The target is riboflavin synthase from the Parcubacteria group, the enzyme that catalyses the last step of riboflavin biosynthesis. Its binding site is a surface of strands bordered by loops and short helical segments, and the binder is a 118-residue nanobody. Every structure and outcome here reflects a computational view of the interface rather than a laboratory measurement.

Target sequence: MFTGIIEHQGTVKKKTATRLHVEATAGLIEQLTIGASIAVNGVCLTISKIPTETVFAFDVMSETLRRTTLGGLKLNAAVNLELPLRIGGHFGGHIVQGHVDGTAAITRIRRNGNSRVISFAAPEKILNHMVEQGSIAIDGVSLTLLKVSDTGFSIGIIPNTKDRTTLAHATVGLEVNVETDIVAKYVHKFINASLKKRHETR

Starting nanobody: ELQLVESGGGLVQAGGSLTVSCAASGFTFSSYYMGWSRQAPGKERELVAYIYPDGTTRYEDTVKGRFTISRDNAKNTLYLQMNSLKPEDTAMYYCARLSVSGNSEPYWGQGTQVTVSG

Co-folded model of the target and the binder:
């Protein structure tokens, strides 16, 4: 389980059909264990190898490569990294499982004082689990939704969040991983089940 | 060498139609997400339509239902059919090779001007 508070970044150093190698600081790698979990751009992955003091590797299922941005990462791409929440650790974001629901594309960026408003296009199926002022994870970053429409959504970011994550390099046309809030998914499921029950009893 | 060359822009009356196209070279066209952005004077660039390698398409709200993006992988060509054009569609239209966050920035062509009068 993760929080969407990003404190580490890494760089893709090698990619095969089913495995990625990521370089990060020695201080991060020291905390890793083979068989343990890490979130990479909000995707929960199992560490399969630690070849050097600065590199770790993980296997990726074909489904995960197809459903997330991981399949499109090139050599030297930057990624957000998050270790699992520790017992007694700070809970600064929201519940992030590391189970990406799909991808969205950046359609517009507008400066608003010291912050930026980023707009995205996304499929209806993931938009149905979004509410204004609700939580969302973008490439594993916990953010607050501003606007939600039938075709997209927007978020606001401040300079510190931007500077600590791959959102520093956000530009129109980039795709990102999206995970909707697990609370919203359960509420949506419950409401739909309740509506079906009412329809059936009529 | 990687190149995106847009063409087909011009002057059209409101309510009219226009198709712009983009000839791509220097990369494996069929493997990339491709899209169209536009920028009017004094406004931010916006992605108005894009298409996945598998042919799935997406559109920005203000163009949905009026614009159609398509690709011909055999000809390495991207298209944007624009119908029911409005004066607010006036902009420079750019062809784009898109990417995922963390990679290099998207590659843009030089653009083709579309002007809608009336």
């Amino acid at each position: 389980m993760f929080t969407g508070i990003i404190e580490h970044q890494g760089t893709v150093k090698k990619k095969t059909a089913t495995r990625l190698h990521v370089e990060a600081t020695a201080g991060l790698i020291e905390q890793l264990t083979i068989g343990a979990s890490i979130a990479v751009n909000g995707v929960c992955l199992t560490i399969s190898k630690i070849p050097t003091e600065t590199v770790f590797a993980f296997d990726v299922m074909s489904e995960t490569l197809r459903r997330t941005t991981l399949g499109g990462l090139k050599l030297n791409a930057a990624v957000n990294l998050e270790l699992p929440l520790r017992i007694g650790g700070h809970f600064g974001g929201h519940i992030v499982q590391g189970h990406v629901d799909g991808t969205a594309a950046i359609t517009r960026i507008r400066r608003n004082g010291n912050s930026r408003v980023i707009s995205f296009a996304a499929p209806e199926k993931i938009l149905n689990h979004m509410v204004e002022q609700g939580s969302i994870a973008i490439d594993g970053v916990s953010l607050t939704l501003l606007k939600v429409s039938d075709t997209g959504f927007s978020i606001g970011i401040i300079p510190n969040t931007k500077d600590r994550t791959t959102l520093a390099h956000a530009t129109v046309g980039l795709e990102v991983n999206v995970e909707t809030d697990i609370v919203a998914k359960y509420v949506h499921k419950f409401i739909n089940a309740s509506l079906k029950k009412r329809h059936e009893t009529r | 060498e990687l190149q995106l060359v847009e063409s087909g822009g011009g002057l059209v009356q409101a309510g009219g139609s226009l198709t712009v196209s983009c000839a791509a070279s220097g990369f494996t066209f069929s493997s990339y997400y491709m899209g169209w952005s536009r920028q009017a004077p004094g406004k931010e660039r916006e992605l108005v339509a894009y298409i996945y390698p598998d042919g799935t398409t997406r559109y920005e709200d203000t163009v949905k239902g009026r614009f159609t993006i398509s690709r011909d992988n055999a000809k390495n060509t991207l298209y944007l059919q624009m119908n029911s054009l409005k004066p607010e569609d006036t902009a420079m239209y750019y062809c784009a090779r898109l990417s995922v966050s963390g990679n290099s920035e998207p590659y843009w062509g030089q653009g083709t001007q579309v002007t809608v009068s009336g």

Numbering is sequential along each chain, not by an antibody scheme. In the starting design, the binder's CDR3 loop pairs its backbone with target E175 and A78, while binder Y33 and Y52 also hydrogen-bond to E175. The framework extends the interface to target T107, R108, S149, T151 and V172. Each trial makes substitutions in the best binder so far, called the working design.

## Trial 1: Y33D, S99A and N103S

Computationally, the binder carrying Y33D, S99A and N103S binds far less favorably than the working design. Beforehand, Y33 and the backbone of S99 hydrogen-bond to target E175, and N103 to the backbone of target G72 and K74. The variant cannot be placed reliably, so its contacts offer no explanation.

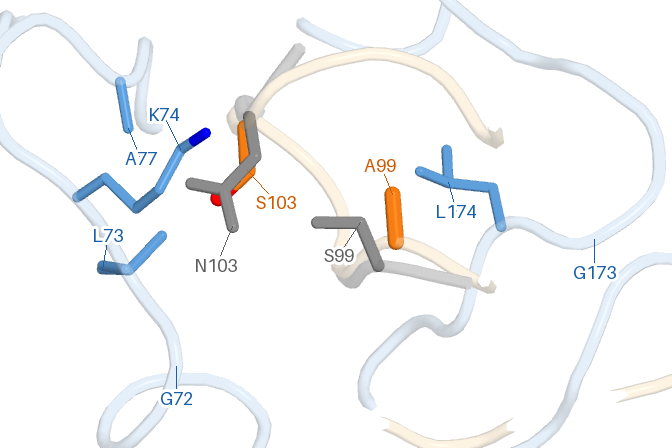
N103S and S99A, with old side chains in gray, new ones in orange, and target residues including G72, K74 and L174 in blue. Dashes in these pictures mark polar contacts in a single prediction; the text counts only contacts that most of the models share.

## Trial 2: R58L, S99F, V100G and N103S

With R58L, S99F, V100G and N103S in place, predicted binding falls sharply. L58 lies against target A121 to P123, and F99 takes over contacts with target T69 and G72 from V100, while G100 and S103 only graze the surface. The CDR3 backbone bonds to target E175 and A78 disappear, suggesting that the loop slips out of register.

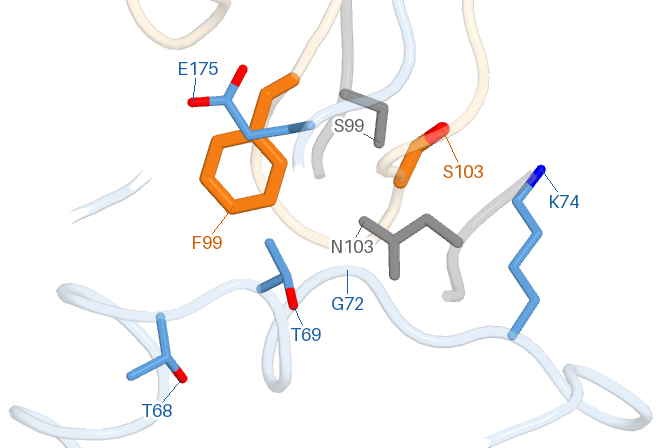
S99F and N103S near target T69, G72, K74 and E175, with the old binder laid onto the new pose.

## Trial 3: Y33S, S99L and G102K

For Y33S, S99L and G102K, the prediction is far worse than for the working design. S33 keeps a hydrogen bond to target E175 but loses the ring's packing, and L99 retains its backbone bond. K102 reaches target T166 and H169 but gives up the glycine's backbone bond to target A78. These losses may matter, though no substitution is isolated.

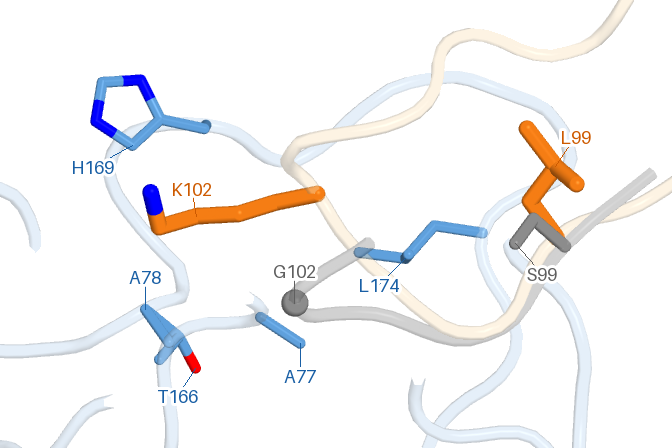
G102K and S99L beside target A78, T166, H169 and L174.

## Trial 4: Y52K, S99V, V100I and N103G

The variant with Y52K, S99V, V100I and N103G is modelled as a severely compromised binder. It removes the side chains that hydrogen-bond to target E175 from position 52 and to target G72 and K74 from position 103, and it enlarges residues 99 and 100. No dependable pose emerges to show which change matters.

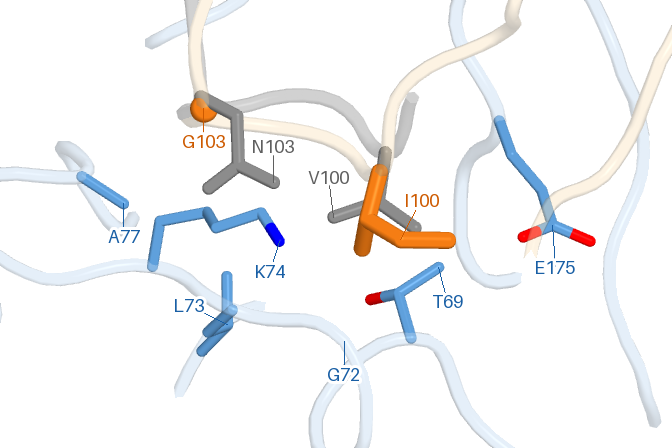
V100I and N103G with target T69, G72, L73 and K74.

## Trial 5: N103S

Relative to the working design, N103S makes the nanobody a much poorer predicted binder. Asparagine bridges the backbone of target G72 and K74 and rests against L73, whereas the shorter serine holds only K74. Binder E105 also leaves target T171, and a new contact between binder E60 and target T107 does not compensate. In this setting, the amide's reach appears important.

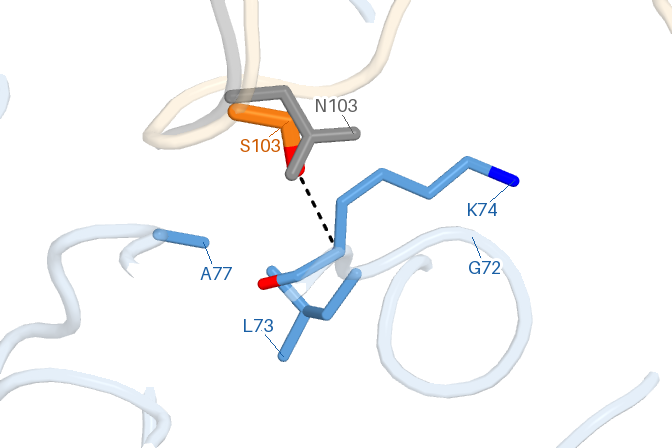
N103S beside target G72, L73, K74 and A77.

## Trial 6: N103T

In the computed comparison, the binder carrying N103T binds much less favorably than the working design. No reliable pose is found. Like serine, threonine is shorter than asparagine and lacks its amide, so it plausibly fails to bridge target G72 and K74.

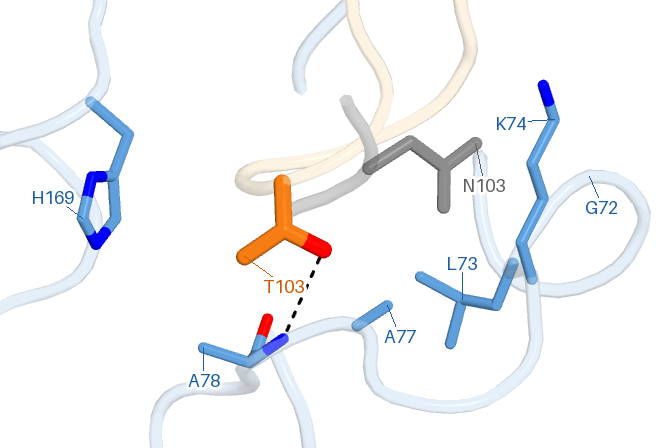
N103T among target G72, L73, K74, A78 and H169.

## Trial 7: Y33D

With Y33D in place, modelled binding drops steeply. The tyrosine lies against target E175 and hydrogen-bonds to it, while aspartate removes the ring and brings a negative charge toward another. Lost packing and repulsion are both reasonable inferences, although the variant's placement is too uncertain to confirm either.

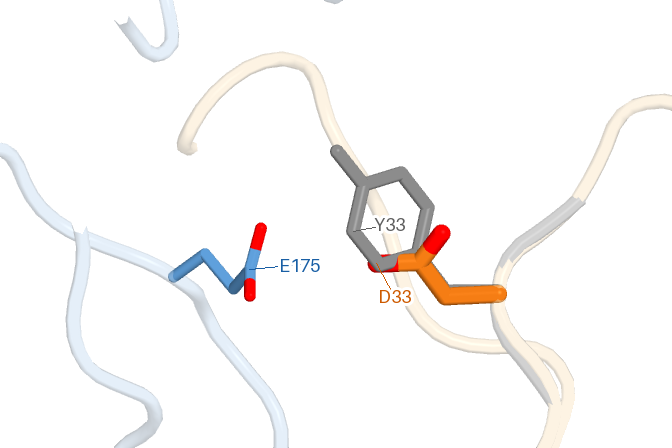
Y33D and target E175, with the variant laid onto the earlier design's pose.

## Trial 8: S99V

Set against the working design, S99V gives a far worse prediction. Serine bonds to target E175 through its backbone, which valine could in principle also do, yet no credible complex results. A branched side chain may crowd the loop or alter its shape.

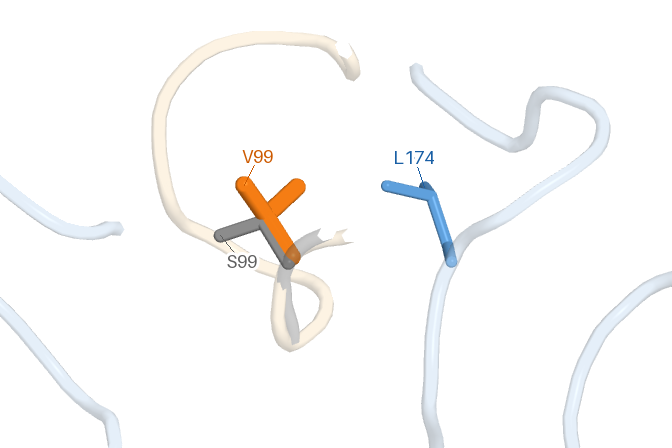
S99V next to target L174.

## Trial 9: Y59M, V100I, G102L and N103S

The variant with Y59M, V100I, G102L and N103S is predicted to be a badly compromised binder. Originally Y59 only brushes target T151, V100 rests on target T69, G72 and L73, and G102 pairs with target A78. The new contacts cannot be assigned. Because N103S alone is already costly here, little can be inferred about its companions.

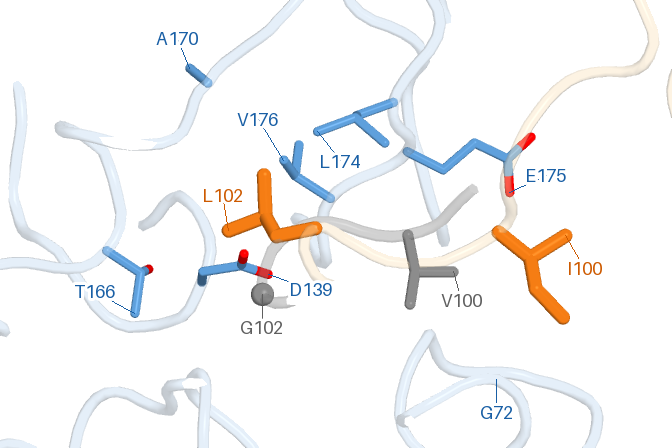
G102L and V100I near target G72, D139, T166 and E175.

## Trial 10: R58A, V100W and N103Y

Relative to the working design, R58A, V100W and N103Y yield a far poorer predicted binder. Alanine shortens the side chain lying on target P123, while large aromatic rings replace the residues fitted against target T69 and G72 to K74. Crowding is possible, but there is no trustworthy pose to show it.

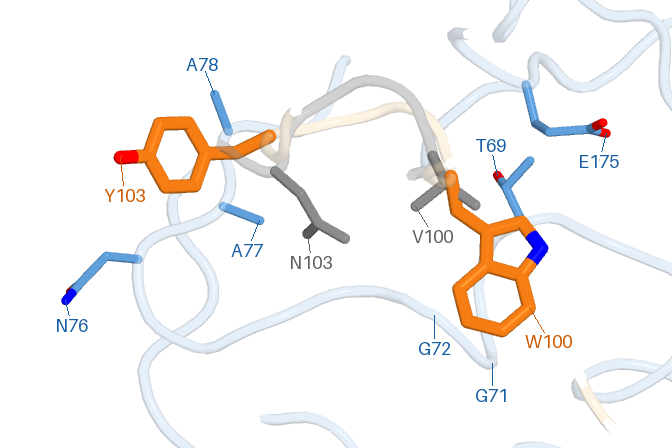
N103Y and V100W with target T69, G72, N76 and A78.

## Trial 11: R58F

Computationally, the binder carrying R58F binds more favorably than the working design. Arginine contacts target P123, whereas phenylalanine covers both A122 and P123, and binder Y52 gains a hydrogen bond to target T103. An alanine and a proline offer a nonpolar surface, which probably suits a ring better than a flexible, charged chain. R58F is carried forward.

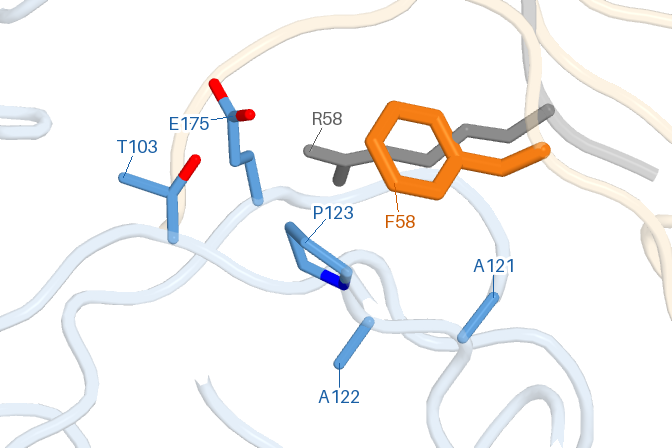
R58F beside target T103, A121, A122 and P123.

## Trial 12: V100Y, N103D and E105G

With V100Y, N103D and E105G in place, expected binding falls far below that of the working design. E105 makes only marginal contact with target T171, so the added bulk at 100 or the loss of a hydrogen-bond donor at 103 may be more important. Without a reliable pose, the cause remains open.

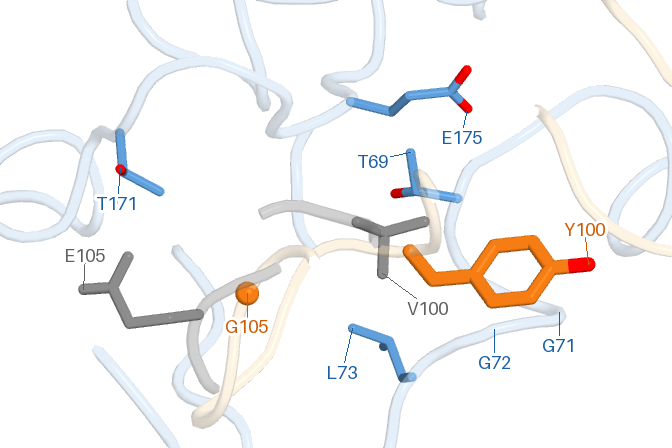
V100Y and E105G near target T69, G72, L73 and T171.

## Trial 13: Y50M, G102F, N103E and P106V

The prediction for Y50M, G102F, N103E and P106V is much worse than for the working design. Methionine cannot reproduce the Y50 hydroxyl's bond to the backbone of target A121, and valine replaces a proline seated on target G173 and L174. Residues 102 and 103 also grow. The variant has no well-defined placement, and these effects cannot be separated.

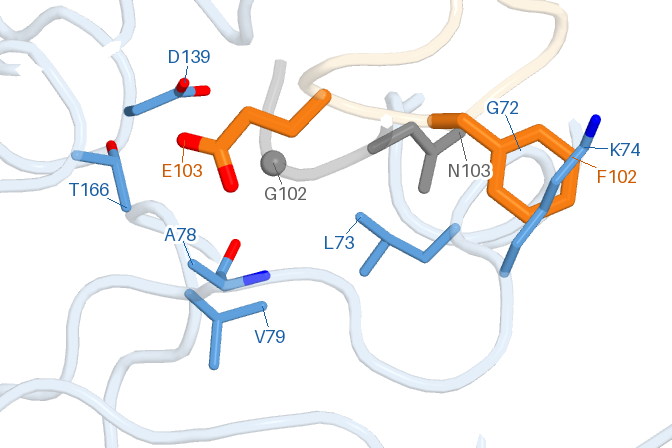
N103E and G102F near target G72, K74, A78 and D139, with the variant laid onto the earlier design's pose.

## Trial 14: V100G, S101L and N103S

The variant with V100G, S101L and N103S behaves computationally as a greatly weakened binder. Glycine removes the side chain resting on target T69, G72 and L73, and leucine removes the hydroxyl that bonds to target D139. With N103S also present and the pose uncertain, the leucine's own effect is unknown.

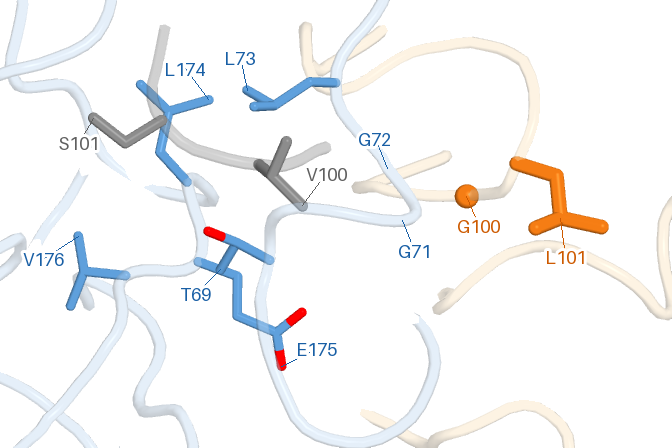
S101L and V100G near target T69, G72, L174 and V176, with the variant laid onto the earlier design's pose.

## Trial 15: Y33R, F58I and S99A

Relative to the working design, Y33R, F58I and S99A make the nanobody a better predicted binder. Where Y33 now only rests against target E175, arginine adds a salt bridge to it and a hydrogen bond to target T103. I58 extends the nonpolar contact to target A121, and A99 pairs with the backbone of target G173 as well as E175.

These gains apparently outweigh the lost hydrogen bonds from binder S101 to target D139 and from binder N103 to target G72, among others. No substitution can be credited alone, and all three are carried forward.

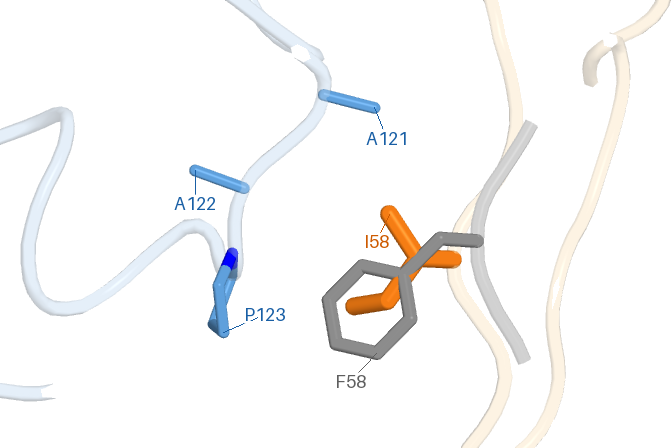
F58I against target A121, A122 and P123.

## Trial 16: Y52K, A99V, E105P and P106T

As modelled, the binder carrying Y52K, A99V, E105P and P106T binds far less favorably than the working design. Positions 52 and 105 lose contacts that are already faint. V99 loses the backbone bond to target G173, and T106 merely skims target G173 and L174, where proline sits closely. Loosening along this strand may explain the result, even though binder N103 regains its hydrogen bonds.

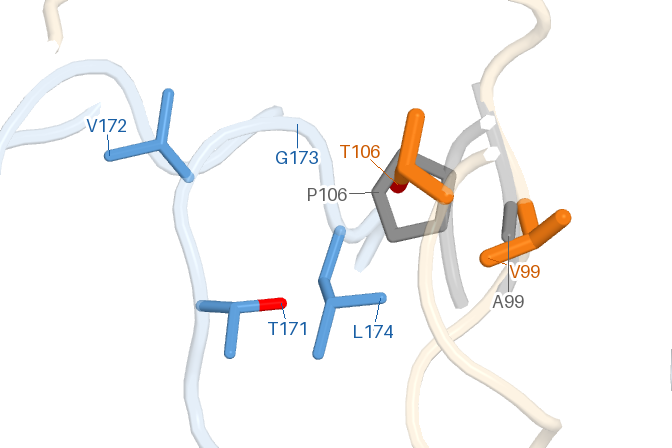
A99V and P106T along target T171, V172, G173 and L174.

## Trial 17: R33D, I58F, S101I and N103S

With R33D, I58F, S101I and N103S in place, predicted binding rises. I101 keeps the serine's backbone bond to target E175 and its contact with L174, and additionally reaches target L167, H169, A170 and V176, a largely nonpolar pocket. N103 is only loosely engaged in the working design, whereas S103 touches target L73 and bonds to the backbone of K74. F58 covers target A122 and P123 but not A121, and D33 replaces a salt bridge with a like charge near target E175. Elsewhere, binder E46, Y50 and Y52 gain polar contacts.

Filling the pocket plausibly outweighs the repulsion, although S101I is not tested alone. All four substitutions are carried forward.

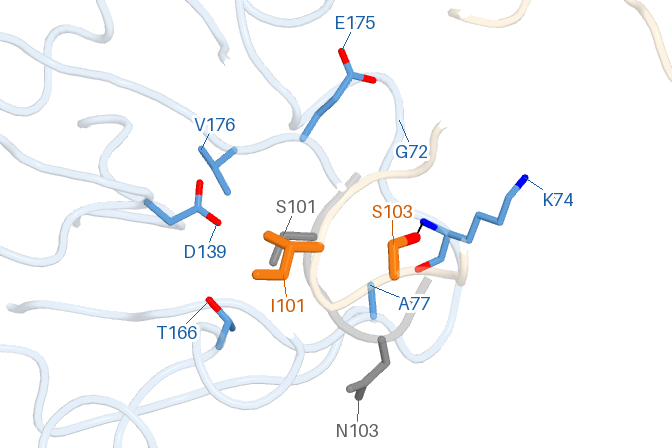
S101I and N103S among target G72, K74, T166, E175 and V176.

## Trial 18: A99F

Compared with the working design, A99F gives a far worse prediction. Phenylalanine keeps the backbone bonds to target G173 and E175 and adds packing on G173 and L174. However, binder I101 shifts from target L167 to T166, Y50 loses its bond to target A105, and D61 loses its backbone bond to target T151. The ring may displace the binder, though these modest changes do not fully explain so large a decline.

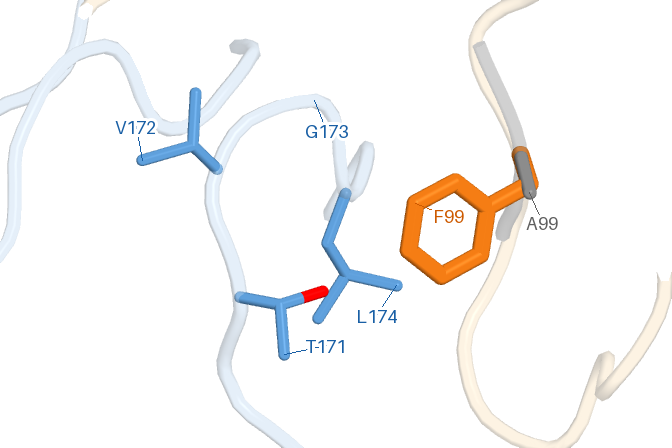
A99F beside target T171, V172, G173 and L174.

## The resulting design and its interface

The best design is that of trial 17, which is predicted to bind far better than the start and has a confidently modelled interface. Its net substitutions are Y33D, R58F, S99A, S101I and N103S. Three of these make up the unsuccessful variant of trial 1, so the same residues fare very differently once F58 and I101 accompany them.

Final sequence: ELQLVESGGGLVQAGGSLTVSCAASGFTFSSYDMGWSRQAPGKERELVAYIYPDGTTFYEDTVKGRFTISRDNAKNTLYLQMNSLKPEDTAMYYCARLAVIGSSEPYWGQGTQVTVSG

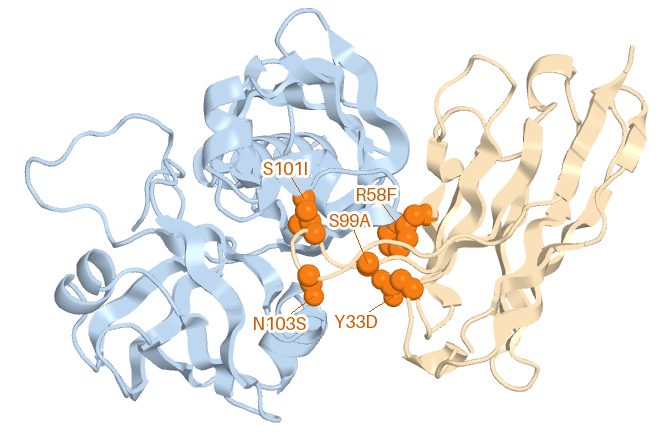
The whole final complex, with the target in pale blue, the binder in pale orange and side chains that differ from the start as orange spheres.

The predictions favor a CDR3 whose backbone pairs with target G173, E175 and A78 through binder positions 99, 101 and 102. The best arrangement has a small residue at 99, valine at 100, isoleucine at 101 in the nonpolar pocket, glycine at 102 and proline at 106. Outside this loop, a sizeable hydrophobic residue at 58 suits target A122 and P123. Binder Y50 and Y52 supply hydrogen bonds, L47 pairs with target T107, acidic E46 and E60 meet target R108, D61 holds target S149 and T151, and W108 covers target V172.

The predictions disfavor branched or bulky residues at 99. Replacements at 100, 102 and 106 also fare poorly, although they are only tested in combination. Positions 33 and 103 depend on context: aspartate and serine, respectively, are each damaging alone in the starting design, so D33 is better read as tolerated than preferred. An acid beside target E175, or a shortened side chain at 103, is best avoided unless the rest of the interface can compensate.